The target was the Cys-tRNA(Pro)/Cys-tRNA(Cys) deacylase of a Dehalococcoidia bacterium, from a family of enzymes that remove cysteine from tRNA. Its binding site combined an exposed loop, a short helix with nonpolar side chains, and charged residues around the rim.

Target sequence: MASGTRRKLQSQRKLESMGVAYELVTFDPSIRAAELVAAAAGEDPAAVFKTLVVVDVRPGIRPILAVVPSNRELDLKLLAKHMSTRKLTMASHAEAERLTGLKVGGISALVLAGRGWPVFLDASAQGHDSILVSGGERGVDLRLAPADFIRVTGSVLVGLTA

Starting design, a 65-residue minibinder: MNLFEKGLKVARKRLKRLKKEDPEEYRELKEEVKALRKFYEKNPGQSKRIEKIFFRFVTSGKFAE

Here is the predicted structure of the unmutated complex.
Amino acid sequence: MASGTRRKLQSQRKLESMGVAYELVTFDPSIRAAELVAAAAGEDPAAVFKTLVVVDVRPGIRPILAVVPSNRELDLKLLAKHMSTRKLTMASHAEAERLTGLKVGGISALVLAGRGWPVFLDASAQGHDSILVSGGERGVDLRLAPADFIRVTGSVLVGLTA
Amino acid sequence: MNLFEKGLKVARKRLKRLKKEDPEEYRELKEEVKALRKFYEKNPGQSKRIEKIFFRFVTSGKFAE
Repeated sequence: MASGTRRKLQSQRKLESMGVAYELVTFDPSIRAAELVAAAAGEDPAAVFKTLVVVDVRPGIRPILAVVPSNRELDLKLLAKHMSTRKLTMASHAEAERLTGLKVGGISALVLAGRGWPVFLDASAQGHDSILVSGGERGVDLRLAPADFIRVTGSVLVGLTA
Repeated sequence: MNLFEKGLKVARKRLKRLKKEDPEEYRELKEEVKALRKFYEKNPGQSKRIEKIFFRFVTSGKFAE
């Protein structure tokens, strides 16, 4: 009998070890854009969150993870204001992949939890009973309560979108 | 021309530039557009929703966010 070829993701194992309820949501792994993921999964795009890698213009500073709704854009000025005059820029796709070890479209704050990187969650998350975030692999999202996401990632709620 | 077809026109222009400037992104965006076209065609009940989202993403240039 062929054993199951699907292994649980690191993010799933982490949530389970912490007793966090979640739902696995799968979609075509070729779809990378989070708002189109929301359409493919039949989800409200405001409840599907993308994880963006933000870097300081100075070398050697830890990256920041900004988690925002799929239908909104990160406002770097709002994030920088919270970070007290740091000059921030979006990581390039290549840089984001190098820093995280994950593919763009599969970058997950759940996987990256414990790296000591600051994590910011857009305050709109509080308006949802559950949110979808990347499981760390293209084609896989996890649905969980925002409070549980915050507990797992140590994220700080702030206004991140205009 | 419907909004999805307008989005495809924009995407094709971007793909043309990407082929020389960023071959890896060219390949990935090409597969993504193909998957979205298939999804659009299989879901006529959601066509207006899919058209709007697709058009916004191809015109913004933020396909992988």

All structures and binding outcomes described here were computed rather than measured.

At the start, binder E32, on the second helix, lay against the target loop from S30 to A33. Binder L36, F39, I53 and F57 covered a largely nonpolar surface that included target I31, L36, A39 and A40, while the binder's tail reached target L52 and E73. This was the initial working design, and each candidate was built from and compared with the working design of the moment.

The first candidate combined E to Y at position 32 with E to Y at position 65, and predicted binding was weaker. Binder E32 had formed a salt bridge with target R32 and hydrogen bonds to the backbone of target R32 and A33. Binder E65 had paired its backbone with that of target A34 and rested on target L52. The candidate could not be placed reliably, so any new contacts were unknown, but a bulky ring may have fitted the loop poorly.

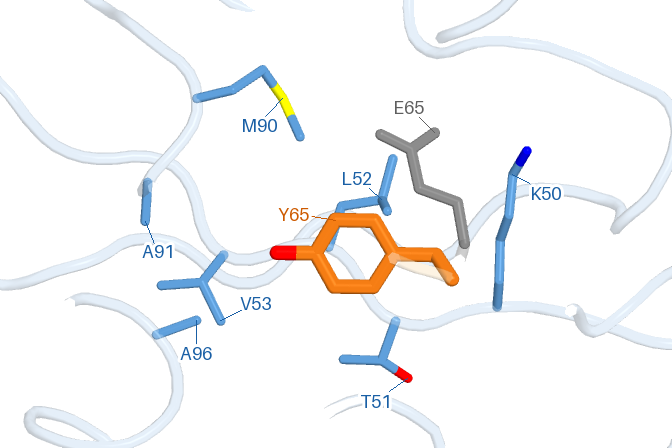
E to Y at position 65 near target K50, L52 and M90, with the old side chain in gray, the new one in orange and target residues in blue. In every panel, a dashed line is a polar contact in that particular model; the text follows the consensus of the predictions, so the two can differ.

Changing E to W at position 28 and A to N at position 35 was predicted to impair binding. Binder E28 had made salt bridges with target R32 and R138, while neighboring binder A35 only grazed target D28, S30 and I31. No dependable bound arrangement emerged. Tryptophan cannot form salt bridges, and asparagine may have crowded the space beside the loop.

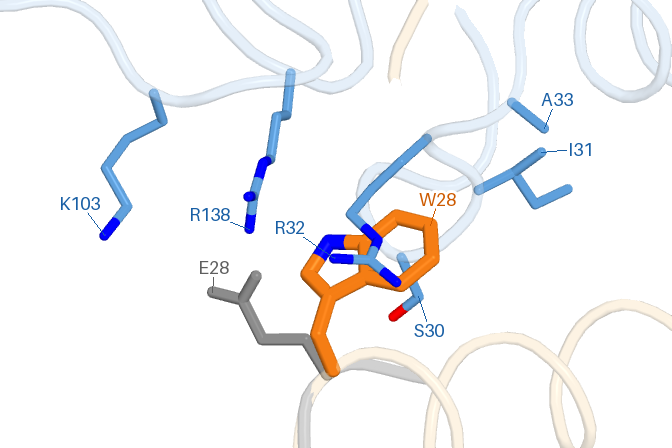
E to W at position 28, overlaid on the earlier pose, near target R32, K103 and R138.

A large predicted loss followed E to L at position 32 together with Q to N at position 46. The binding mode became uncertain. Binder Q46, in a connecting loop, had scarcely reached target A39, so position 32 was the likelier cause: a leucine side chain cannot hydrogen-bond to the target's backbone.

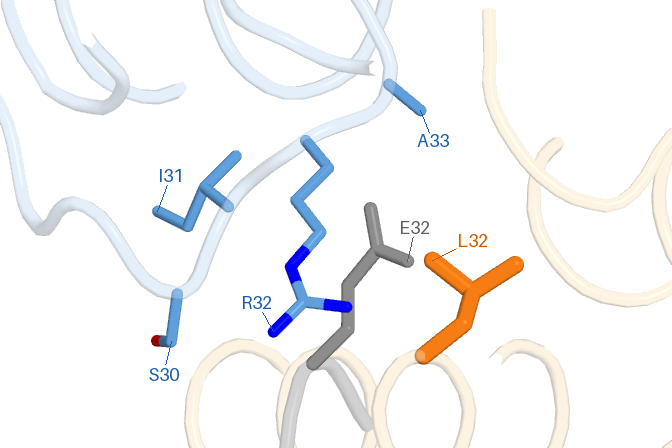
E to L at position 32 beside target S30, I31, R32 and A33.

With E to D at position 32 and F to Y at position 57, predicted binding was much weaker, and the complex had no well-defined geometry. Aspartate keeps the charge but is one carbon shorter, perhaps too short to reach the loop. Binder F57, on the third helix, had lain against target A33 and L36, where an added hydroxyl might also have been unwelcome.

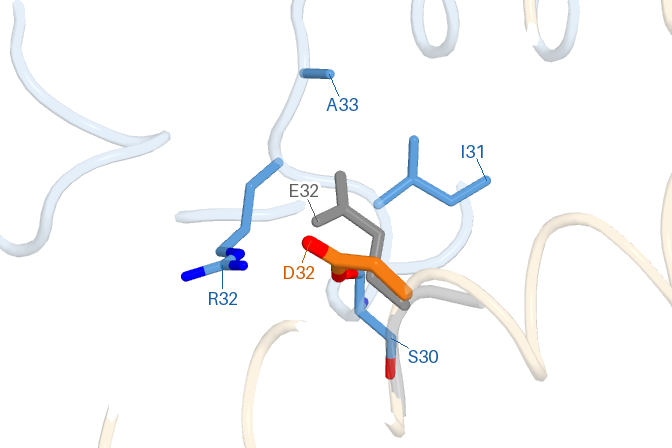
E to D at position 32, overlaid on the earlier pose, beside target S30 to A33.

Q to H at position 46 and F to W at position 57 gave a predicted gain. Binder H46 made no lasting contact, whereas W57 covered target A33 and L36 as phenylalanine had. The larger ring may have filled this nonpolar patch better, although it was not tested alone. Elsewhere, binder E28 gained a salt bridge with target K103, and binder R49 lost its hydrogen bond to the backbone of target E43. This candidate became the working design.

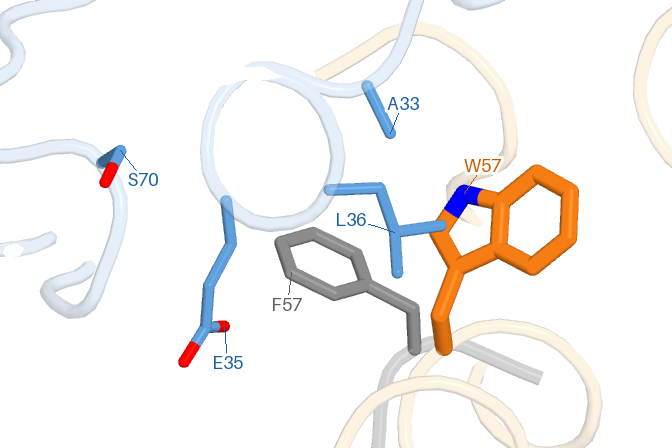
F to W at position 57 beside target A33, E35 and L36.

The pairing of E to Y at position 25 with E to K at position 31 was predicted to be strongly deleterious. Binder E25 had made a salt bridge with target R32, and binder E31 had brushed target S30. The model offered no trustworthy placement. Removing two acids and adding a base plausibly made the second helix less suited to the arginine opposite.

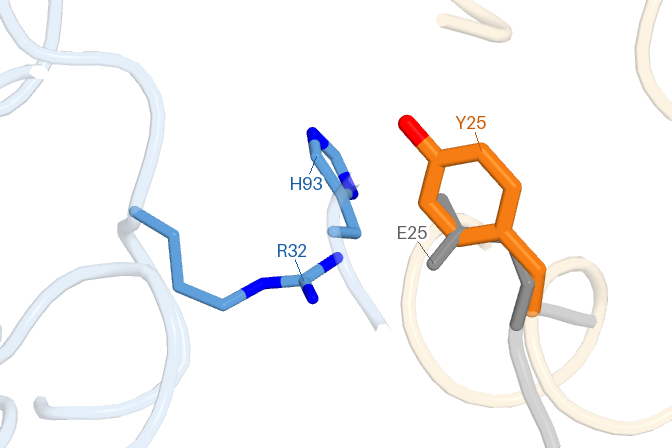
E to Y at position 25 near target R32 and H93.

The modelled interface deteriorated sharply with E to A at position 28 and A to Y at position 35, leaving the binder's position unresolved. Alanine could not sustain the salt bridges from binder E28 to target R32, K103 and R138. Tyrosine, meanwhile, may have been too large for the spot beside target S30 and I31.

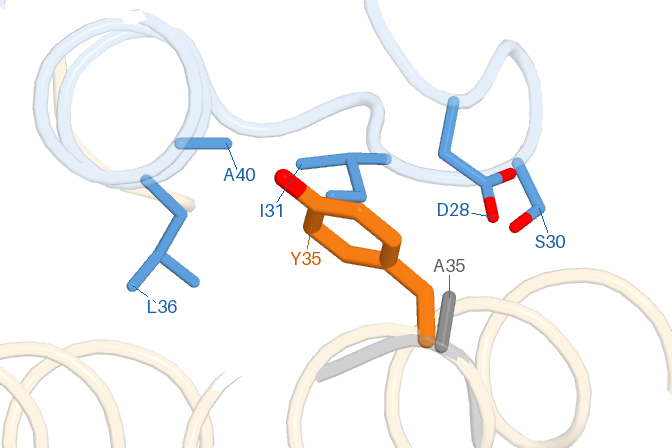
A to Y at position 35, overlaid on the earlier pose, near target D28, S30 and I31.

E to M at position 28 with I to R at position 53 was predicted to impair binding severely, and no reliable complex resulted. Methionine offered length but no charge to the same basic residues. Binder I53 had nestled against target E35 and L36; arginine might in principle pair with that glutamate, but would also bring a charge beside the leucine. Either change could have been responsible.

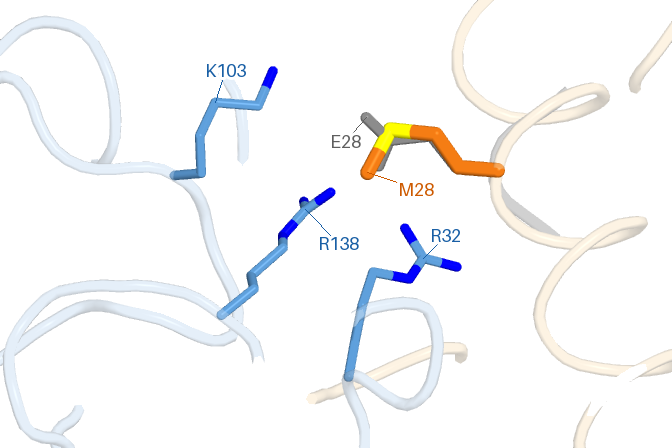
E to M at position 28, overlaid on the earlier pose, near target R32, K103 and R138.

Next came E to V at position 32 and F to M at position 39, a large predicted loss. The bound geometry was again in doubt. Short, branched valine could not supply the side-chain hydrogen bonds to the target loop, and flexible methionine may have been a poor substitute for the ring that had covered target A39 and A40.

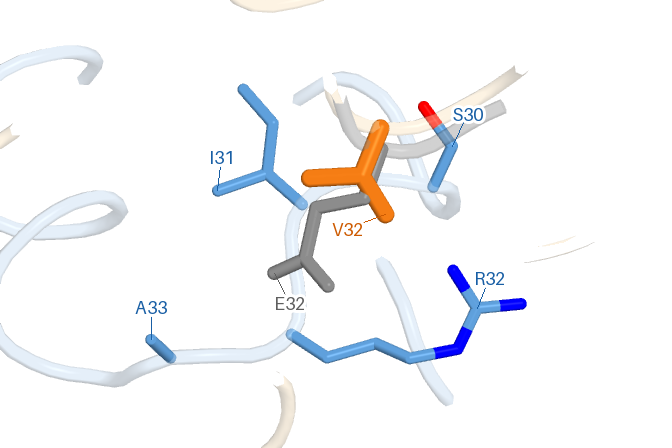
E to V at position 32 beside target S30, I31, R32 and A33.

Predicted binding fell steeply after F to Y at position 54 and E to Q at position 65. Binder F54 had just reached target L36, and Y54 held no consistent contact. Binder Q65 lost the backbone hydrogen bond to target A34 and only skimmed residues such as target K50, L52 and E73, while binder A64 came away from target V104. The tail appeared to have loosened, perhaps for want of a negative side chain near the lysine.

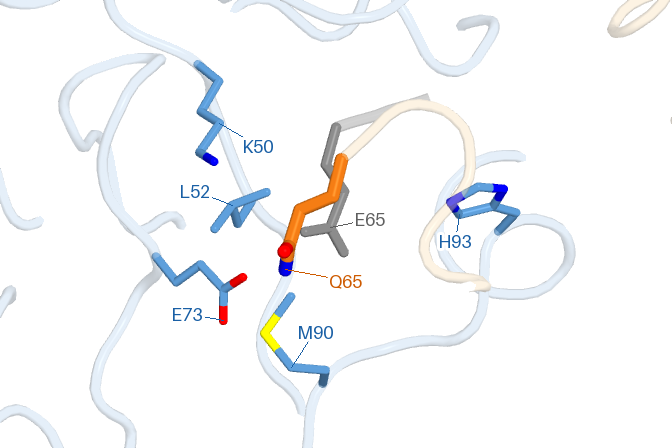
E to Q at position 65 near target K50, L52, E73 and M90.

E to D at position 24 with F to Y at position 63 was predicted to improve binding. The old side chains had been marginal, binder E24 near target K103 and binder F63 near target R32 and A33, and neither replacement made a persistent contact. The second helix shifted its contacts instead: binder E32 now touched target L36, and binder A35 took up target I31 as binder L36 left it. Binder E28 leaned on target R32 but lost its salt bridges to that residue and target K103. These contacts did not clearly explain the gain. Both changes entered the working design.

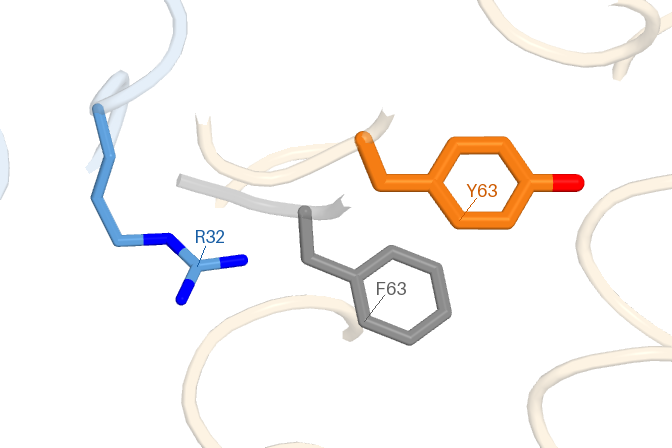
F to Y at position 63 near target R32.

The modelled interface deteriorated with F to L at position 39 and E to N at position 65. Binder L39 still met target A40, as the ring had. Binder N65, however, lost the backbone hydrogen bond to target A34 and the salt bridge that E65 had by then formed with target K50, retaining only a faint approach to target H93. Contacts also shuffled along the helices, but the detached tail seemed the likelier cause.

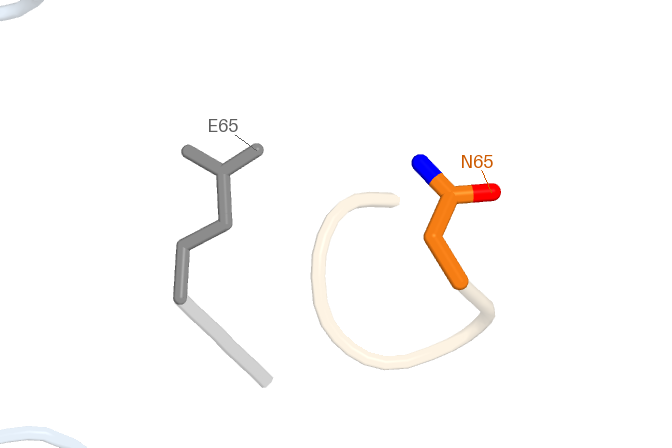
E to N at position 65, with the old binder overlaid on the new pose and no target residue close enough to draw.

Combining N to T at position 2 with I to L at position 50 produced a large predicted loss. Position 2 stayed clear of the target, and binder L50 only grazed target L36 and A39, much as I50 had grazed the latter. Binder L36 and I53 gained some packing, but binder E32 left target L36, binder A35 left target I31, and binder R49 lost its restored hydrogen bond to target E43. The contacts did little to account for so large a drop.

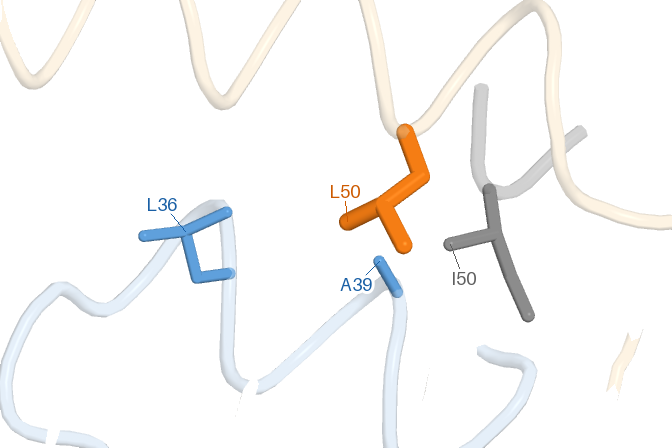
I to L at position 50 near target L36 and A39.

When I to L at position 50 was paired with E to Q at position 32, predicted binding was much stronger. Binder Q32 gave up the salt bridge with target R32 and the contact with target L36, but kept the hydrogen bonds to the backbone of target R32 and A33 and added one to that of target S30. Glutamine has the reach of glutamate and can donate as well as accept hydrogen bonds, which probably suited this exposed backbone. Binder L50 now settled on target A39. Binder D24 and R27 engaged target H93, while salt bridges from binder E25 to target R32 and binder E28 to target R138 disappeared. The previous candidate suggested that L50 was not sufficient, though neither change was tested alone. This became the working design.

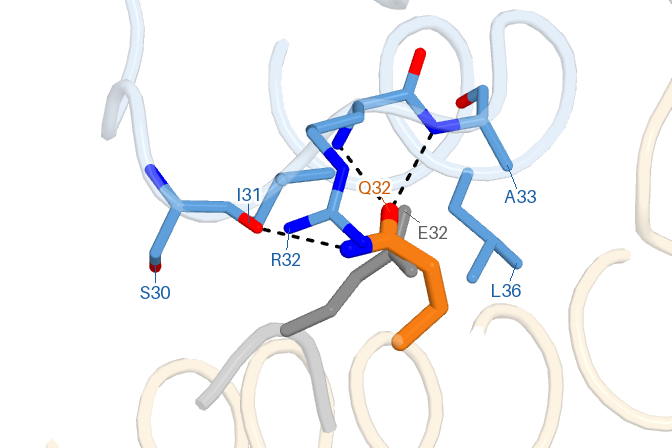
E to Q at position 32 beside target S30 to A33 and L36.

R to L at position 49 and W to S at position 57 were together predicted to be highly deleterious, with no convincing bound structure. Leucine could not reproduce the hydrogen bond from binder R49 to the backbone of target E43, and serine was far too small to cover target A33, E35 and L36. Since an earlier candidate had improved while losing that hydrogen bond, the missing ring may have mattered more.

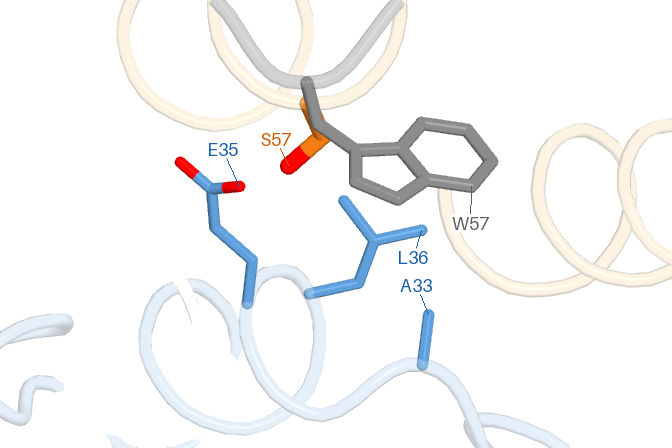
W to S at position 57, overlaid on the earlier pose, near target A33, E35 and L36.

For E to Y at position 31 with F to M at position 39, the result was a large predicted loss and an uncertain placement. In this working design, binder E31 formed a salt bridge with target R32, and binder F39 lay across target I31 and A40. The candidate removed both the charge and the ring, so their effects could not be separated.

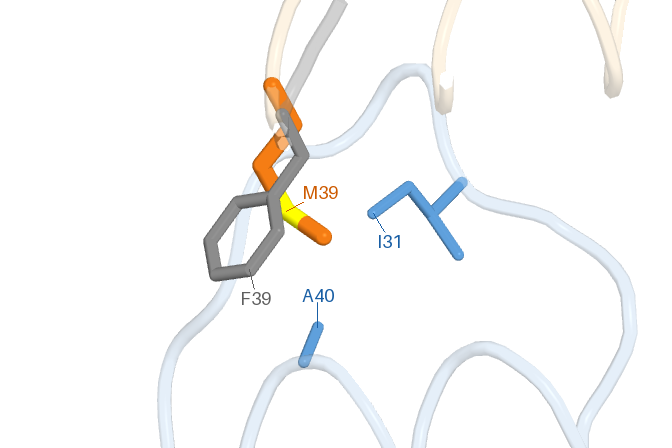
F to M at position 39 near target I31 and A40.

F to W at position 54 with R to Q at position 56 made predicted binding far weaker. Binder F54 had only edged toward target L36, whereas binder R56 had formed a salt bridge with target E35. With no secure model of the complex, loss of that charge pair and crowding by tryptophan both remained possible explanations.

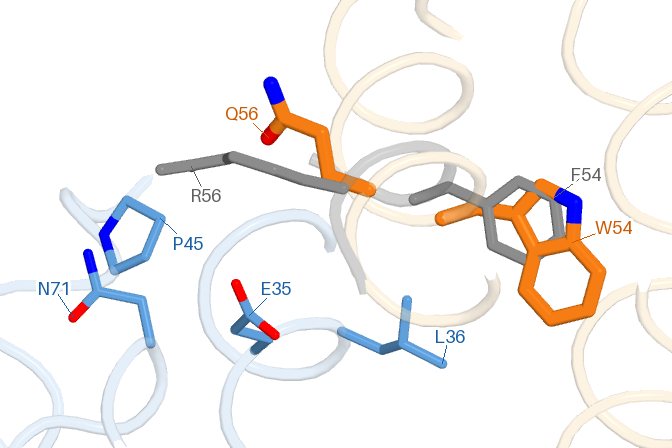
R to Q at position 56 and F to W at position 54, near target E35, L36, P45 and N71.

The best design overall was the candidate that introduced Q32 and L50, which also carried D24, H46, W57 and Y63. Its modelled interface was well defined, and its predicted binding was far stronger than that of the start.

Final design: MNLFEKGLKVARKRLKRLKKEDPDEYRELKEQVKALRKFYEKNPGHSKRLEKIFFRWVTSGKYAE

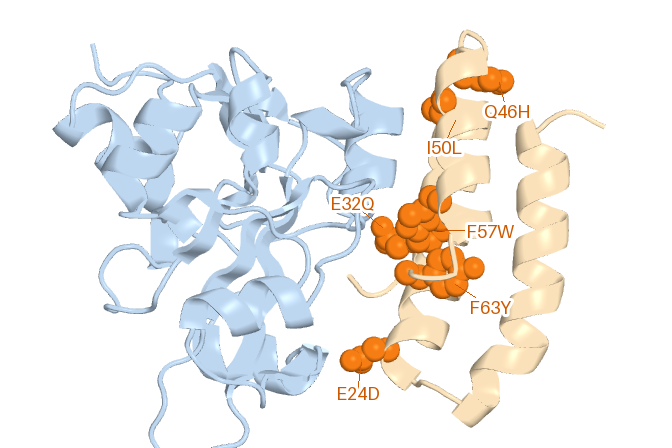
The whole final complex, with the target in pale blue, the binder in pale orange and side chains that differ from the start as orange spheres.

Because changes came in pairs, the lessons for individual positions remained inferences. The predictions favored a long polar side chain at binder position 32, with glutamine in the best design, to hydrogen-bond to the backbone of target S30, R32 and A33. Around it they favored nonpolar packing: a small A35 against target S30 and I31, F39 over target I31 and A40, binder L36 against target L36, L50 and I53 on target A39, and a large W57 over target A33 and L36.

At the rim, the predictions favored acids at binder positions 28 and 31 facing target R32, arginine at 56 facing target E35, and glutamate at 65 facing target K50. Binder D24 and R27 added hydrogen bonds to target H93, and binder R49 to target E43. They disfavored candidates with short, aromatic or nonpolar residues at binder position 32, added bulk at 35 or 54, loss of the ring at 39 or 57, a charge at 53, or removal of those complementary rim charges.